# Side-chain substitutions in a minibinder against a MarR family regulator

The target was a MarR family transcriptional regulator from Haloarculaceae, or possibly one domain of it. Its binding site combined a hydrophobic patch with acidic side chains on the surrounding helices and loops.

Target sequence: MDRPNCPVLAAAVKRYDATGQPVTAASIASALQQRESAVGTRLSRLVDCELLAPADGGYRPTVTGREFLDLEAECGPFIVDIDGDPRS

Starting binder, 94 residues: SKKLSEEEKMFYFSKFMRVMERRIRRYERENGVDYGLDFTEDIDRLIEEGVIKILEKEGYEPALKKMKEILPGNPEVVEYMLRKYKSFLELLNQ

This is the structural model for those sequences.
């Protein structure tokens, strides 16, 4: 999947679940091989739209952010055609 | 970097609005309030009435006015939803 901002949210949730600790821009940038400043901007925007929340020392997933990924992880934009014609 | 197609915009609008509906429903249950929104049918109607295109071409205030005309529920919640979608769209366009 090449949609630009799912990778930052997905990486944040994965790392939070693995560590039990709020995630930092540095850790996500390293994992995605992206610039820390760009990742930081994306994390802040994920907070603004409530898919992440600020936490002590970083960011944590929200229930809404997890639900957003679950739709993508289970179906993916291209695995199940949810808006196909009635005969498919 | 990459520009989203019209199909991708409609997909992400629908997906984002559905998860925000769930968030609002959780808030309603936790606080004993009812904002009068029915997102199941309303999301498709917003797309059909061109709210995404109005937001893009005319800006936030005309899109909000159209959205309030279409949706029957609490107008402050309608405004909240569009504000959050605008933030989400900025994330997608990065």
């Amino acid at each position: 999947m090449d949609r630009p901002n799912c990778p930052v949210l997905a990486a944040a949730v994965k790392r939070y679940d693995a560590t039990g600790q709020p995630v930092t821009a540095a850790s996500i940038a390293s994992a995605l091989q992206q610039r820390e400043s760009a990742v930081g901007t994306r994390l802040s925007r994920l907070v603004d739209c409530e898919l992440l929340a600020p936490a002590d020392g970083g960011y944590r997933p929200t229930v809404t952010g997890r639900e957003f990924l679950d739709l993508e992880a289970e179906c993916g934009p291209f695995i199940v055609d949810i808006d196909g014609d009635p005969r498919s | 970097s990459k520009k989203l197609s019209e199909e991708e915009k409609m997909f992400y609008f629908s997906k984002f609005m559905r998860v925000m509906e769930r968030r609002i429903r959780r808030y309603e249950r936790e606080n004993g309030v009812d904002y009068g929104l029915d997102f199941t049918e309303d999301i498709d109607r917003l797309i059909e009435e061109g709210v995404i295109k109005i937001l893009e071409k005319e800006g936030y205030e005309p899109a909000l006015k159209k959205m309030k005309e279409i949706l029957p529920g609490n107008p402050e919640v309608v405004e909240y939803m569009l504000r959050k979608y605008k933030s989400f769209l900025e994330l997608l366009n990065q």

The binder initially engaged through helices 1 and 4. Its F16, V19 and F88 covered a patch including target C49, L51 and F68, while its R23, R26 and K84 paired with target E50 or E67. All structures and changes in binding came from computation, not measurement. Each binder mutant was compared with the parent sequence, meaning the best design up to that point.

## M20→S/R22→Y/R23→Y/R26→K

This mutant was predicted to bind far less tightly than the parent sequence. Binder R23 had formed a salt bridge with target E50, and binder R26 had engaged target V63, T64 and E67. Tyrosine lacks arginine's charge and lysine offers fewer hydrogen bonds, so this network probably suffered, although no reliable complex emerged to show it.

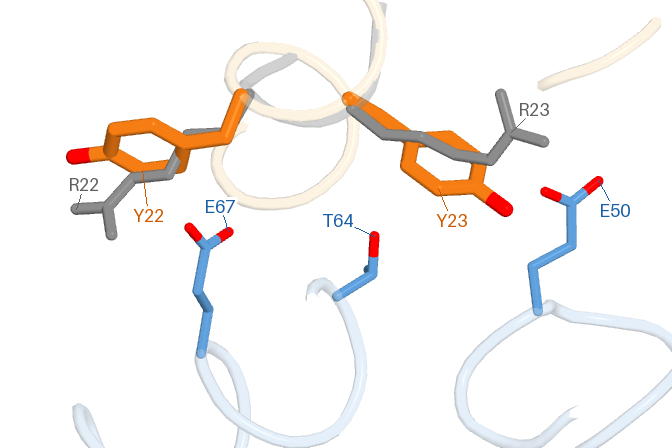
R22→Y and R23→Y near target E50, T64 and E67, with old side chains gray, new ones orange and target residues blue. These views use one predicted model apiece and draw its polar contacts as dashes; the discussion ignores those that don't recur across predictions.

## M67→L

The computed effect of M67→L was improved engagement, and the mutant became the parent sequence. Neither side chain at this helix 3 position kept contact with the target. Elsewhere, binder F16 gained target L51, binder Y12 traded target F68 for E72, and some other contacts lapsed. The effect was presumably indirect, and the contacts did not clearly explain it.

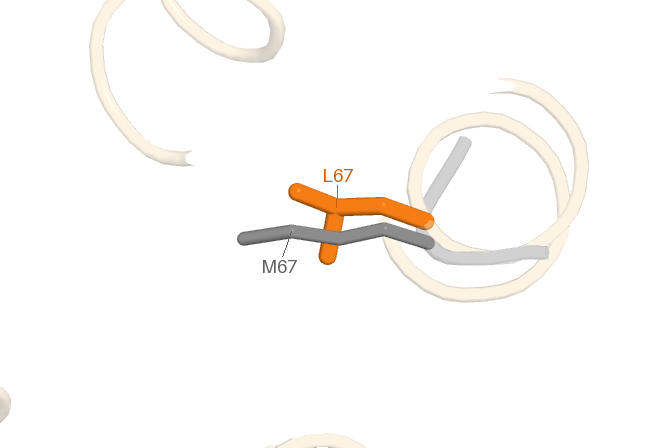
M67→L, with no target residue near enough to draw.

## S14→M/F16→G/R22→Y/L91→Q

These substitutions pushed predicted binding sharply downward. Binder F16 had rested against target C49 and L51, and binder L91 against target N5, R45 and C49. Glycine removed an aromatic ring and glutamine made a hydrophobic position polar. Either could help explain why the mutant found no convincing placement.

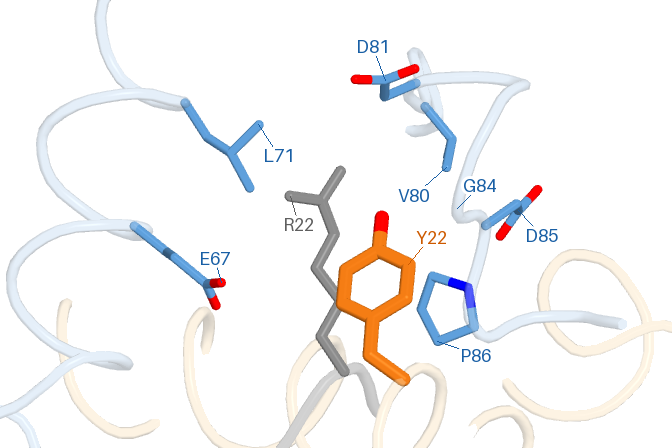
R22→Y amid target residues including E67, L71 and D81.

## K84→H

The K84→H mutant was expected to bind much more weakly than the parent sequence. From helix 4, the lysine had made a salt bridge with target E50 and a hydrogen bond to the backbone of target D48. Histidine, shorter and mostly neutral, probably could not do both jobs, and no dependable bound structure resulted.

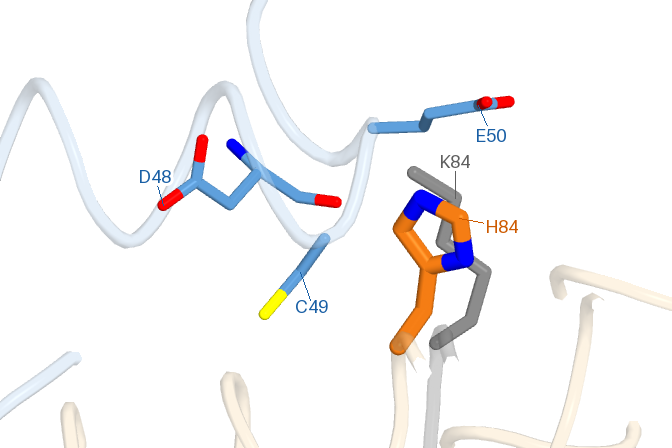
K84→H beside target D48, C49 and E50.

## E21→R/R26→E/D44→Q/L91→E

Modelled engagement was greatly reduced, and the binding mode was unresolved. R26→E placed a negative charge where arginine had paired with target E67, inviting repulsion, while L91→E charged a packing position. Binder E21 and D44 had made no lasting target contact, so they were less likely culprits.

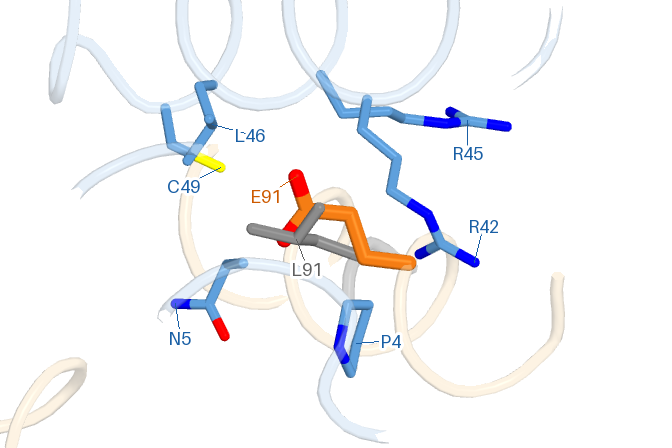
L91→E with target N5, R42, R45 and C49 among its neighbors.

## F88→L

F88→L drove predicted binding steeply downward. The phenylalanine on helix 4 had lain across target C49, L51 and F68, and without it the binder could not be placed reliably. Leucine is also hydrophobic, which suggested that the patch needed the ring's size or flat shape as well.

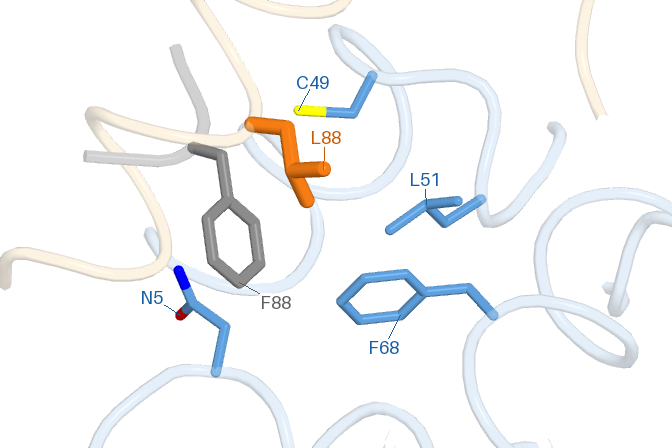
F88→L next to target N5, C49, L51 and F68.

## F88→R

The F88→R mutant was computed to bind far less tightly than the parent sequence, with no trustworthy complex. Arginine offered length, but would have brought a charge against target L51 and F68. Together with leucine's result, this pointed to a need for both bulk and nonpolar character.

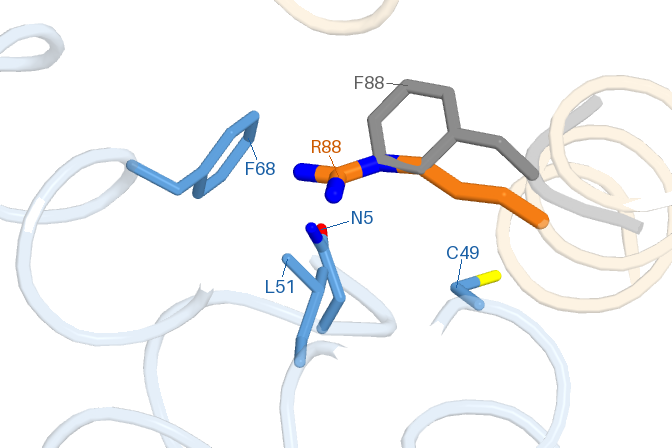
F88→R facing target N5, C49, L51 and F68.

## R18→F/V19→S/F39→Q/L92→M

Predicted engagement fell far below that of the parent sequence. Of the replaced binder residues, only V19 had substantial contacts, nestling among target T64, E67, F68 and L71. Small, polar serine would fill that space poorly, but the bound arrangement was uncertain and the other substitutions may have contributed.

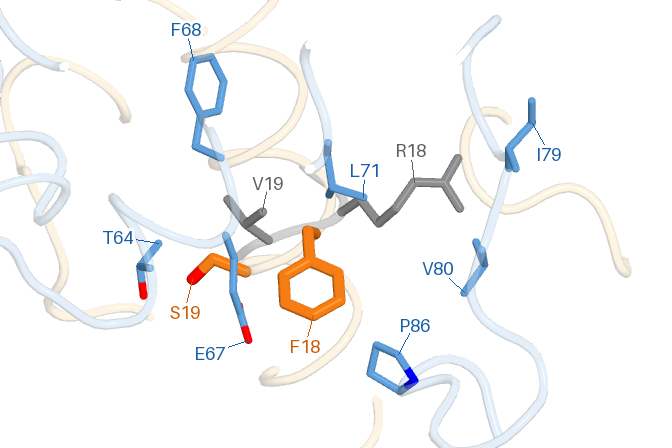
R18→F and V19→S near target T64, E67, F68 and L71.

## S1→F/R26→Q/D44→F/L91→F

This combination sent expected binding far downward and yielded no credible complex. Glutamine could not preserve binder R26's salt bridge to target E67, and phenylalanine may have crowded the space binder L91 had occupied by target R45 and C49. Binder S1 and D44 lay outside the interface.

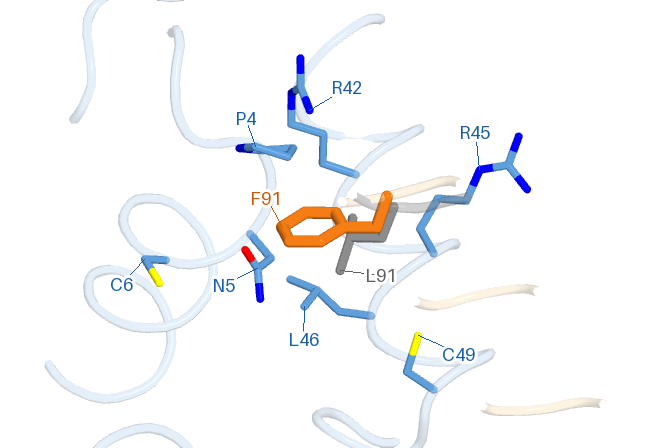
L91→F among target residues including N5, R45, L46 and C49.

## L91→E

The L91→E mutant was predicted to hold the target much less tightly, in no well-defined orientation. The leucine had fitted against target N5, R45 and C49. Glutamate might seem a natural partner for that arginine, but nonpolar packing apparently mattered more. This substitution alone could therefore have undermined the earlier combination containing it.

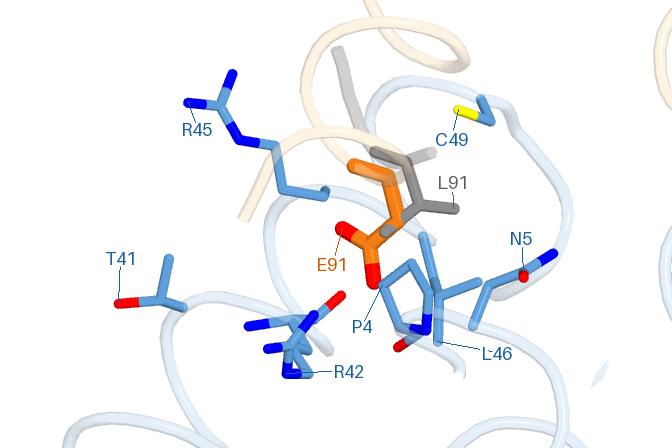
L91→E near target N5, R42, R45 and C49.

## E8→S/M17→R/V19→A/D44→A

The computed effect was a large reduction in engagement. Serine could not keep binder E8's salt bridge with target R3, and alanine trimmed the valine that had met target F68. The mutant's placement was unclear. Both mutants that shrank binder V19 fared badly, though neither isolated that change.

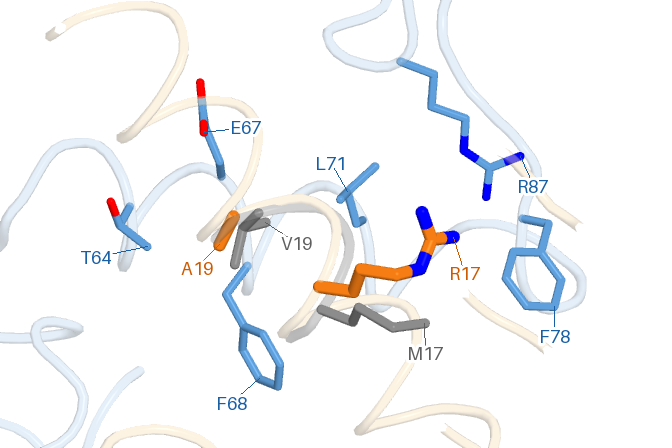
V19→A and M17→R with target residues including T64, E67, F68 and L71.

## Y12→W/K15→R/E21→R/S87→N

These substitutions pushed predicted binding upward, and all four joined M67→L in the parent sequence. The binder shifted on the target. Its W12 lay against target R3 and P4, whereas tyrosine had met C6 and E72. Its R15 hydrogen-bonded to the target backbone at F68, replacing lysine's bonds at L71 and E72. Its N87 kept serine's contact with target D48 and added a bond to that residue's backbone, while its R21 had no steady partner.

The broader ring and the longer reach of the amide plausibly helped, but no single substitution could be credited.

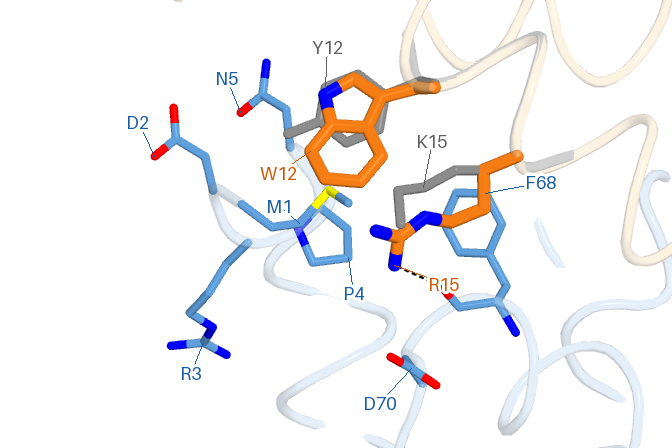
Y12→W and K15→R near target R3, P4 and F68.

## W12→L/R23→K/R26→E/Y35→L

This mutant was modelled as binding far more weakly than the new parent sequence, without a settled position. Binder R26 had been pairing with both target E67 and D81, so glutamate probably faced repulsion from both. The leucines also removed rings that had contacted target prolines: binder W12 at P4 and binder Y35 at P86.

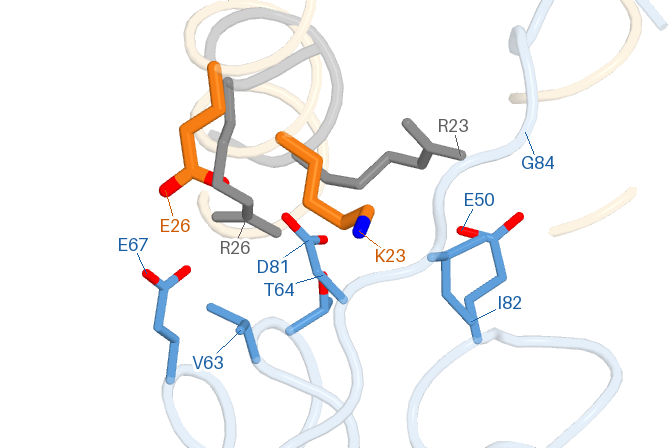
R23→K and R26→E by target E50, T64, E67, D81 and G84.

## N87→R

Expected engagement dropped greatly with N87→R. The asparagine had hydrogen-bonded to the backbone of target D48. Arginine looked complementary to that acidic residue, yet gave no reliable complex. Since serine and asparagine had both been accommodated, the position may have required a compact side chain.

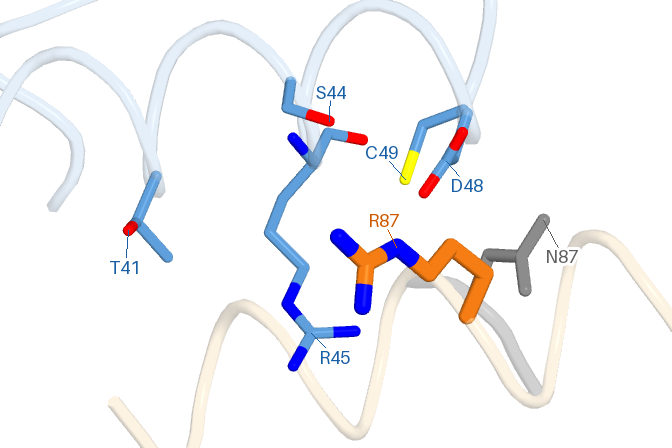
N87→R alongside target S44, R45 and D48.

## E76→K

E76→K pulled computed binding strongly downward. The glutamate on helix 4 had touched target R87, whereas lysine made no persistent contact, perhaps because like charges repelled. The binder moved and, despite some new packing, lost its E90 salt bridge to target R45 and its R15 bond to the backbone of target F68.

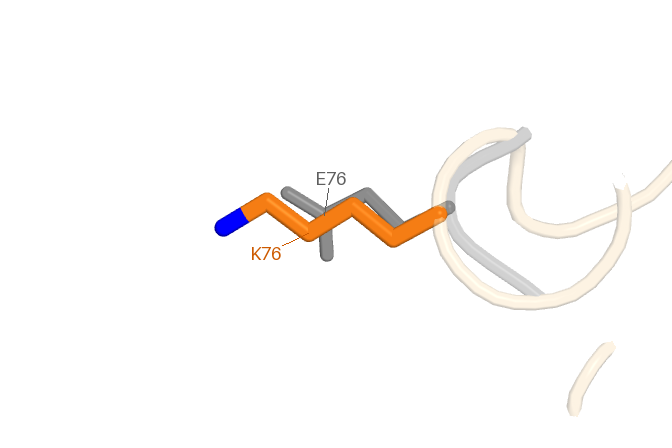
E76→K, with no target residue within drawing distance.

## W12→K

The W12→K mutant was predicted to bind less tightly than the parent sequence. Lysine exchanged tryptophan's packing against target R3 and P4 for contact with N5 and a salt bridge to E72. As the binder shifted, its R15 also paired with target E72 but lost the backbone bond to target F68. The new salt bridges apparently did not repay those losses.

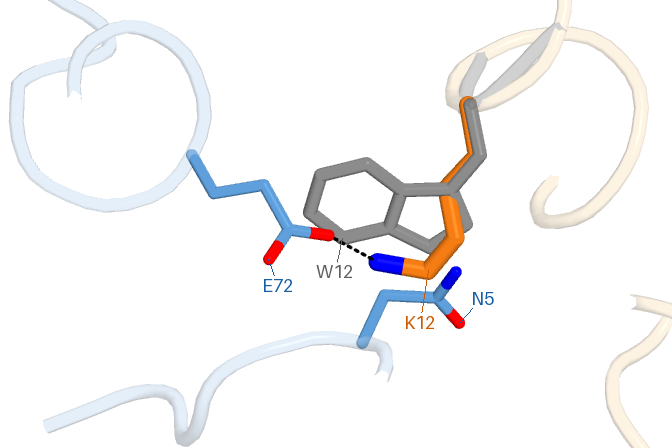
W12→K with target N5 and E72.

## The resulting design

The best design carried Y12→W/K15→R/E21→R/M67→L/S87→N. It was predicted to bind far better than the starting binder, through a confidently modelled interface.

Final sequence: SKKLSEEEKMFWFSRFMRVMRRRIRRYERENGVDYGLDFTEDIDRLIEEGVIKILEKEGYEPALKKLKEILPGNPEVVEYMLRKYKNFLELLNQ

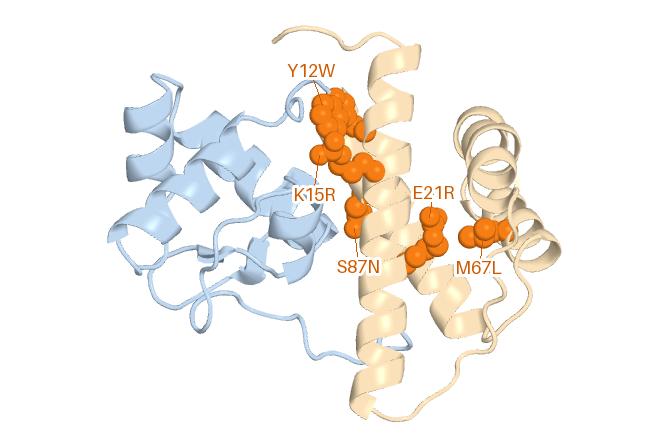
The whole final complex, with the target pale blue, the binder pale orange and substituted side chains as orange spheres.

## What the predictions favored

The predictions favored a nonpolar center, with binder F16, V19 and F88 covering the patch around target C49, L51 and F68, and binder L91 alongside. Single substitutions gave the clearest support for an aromatic ring at 88 and for leucine over an acid at 91.

Around that center, they favored long, positive binder side chains: K84 and R23 for target E50, and R26 for target E67 and D81, although only K84 was tested alone. The binder also did best with a large ring at 12, a compact polar residue at 87 and glutamate at 76, facing target R87. Away from the interface, leucine was preferred to methionine at binder position 67.

The changes to avoid were shrinking or charging the nonpolar center, removing or reversing the charges around it, and giving up close packing merely to approach an opposite charge.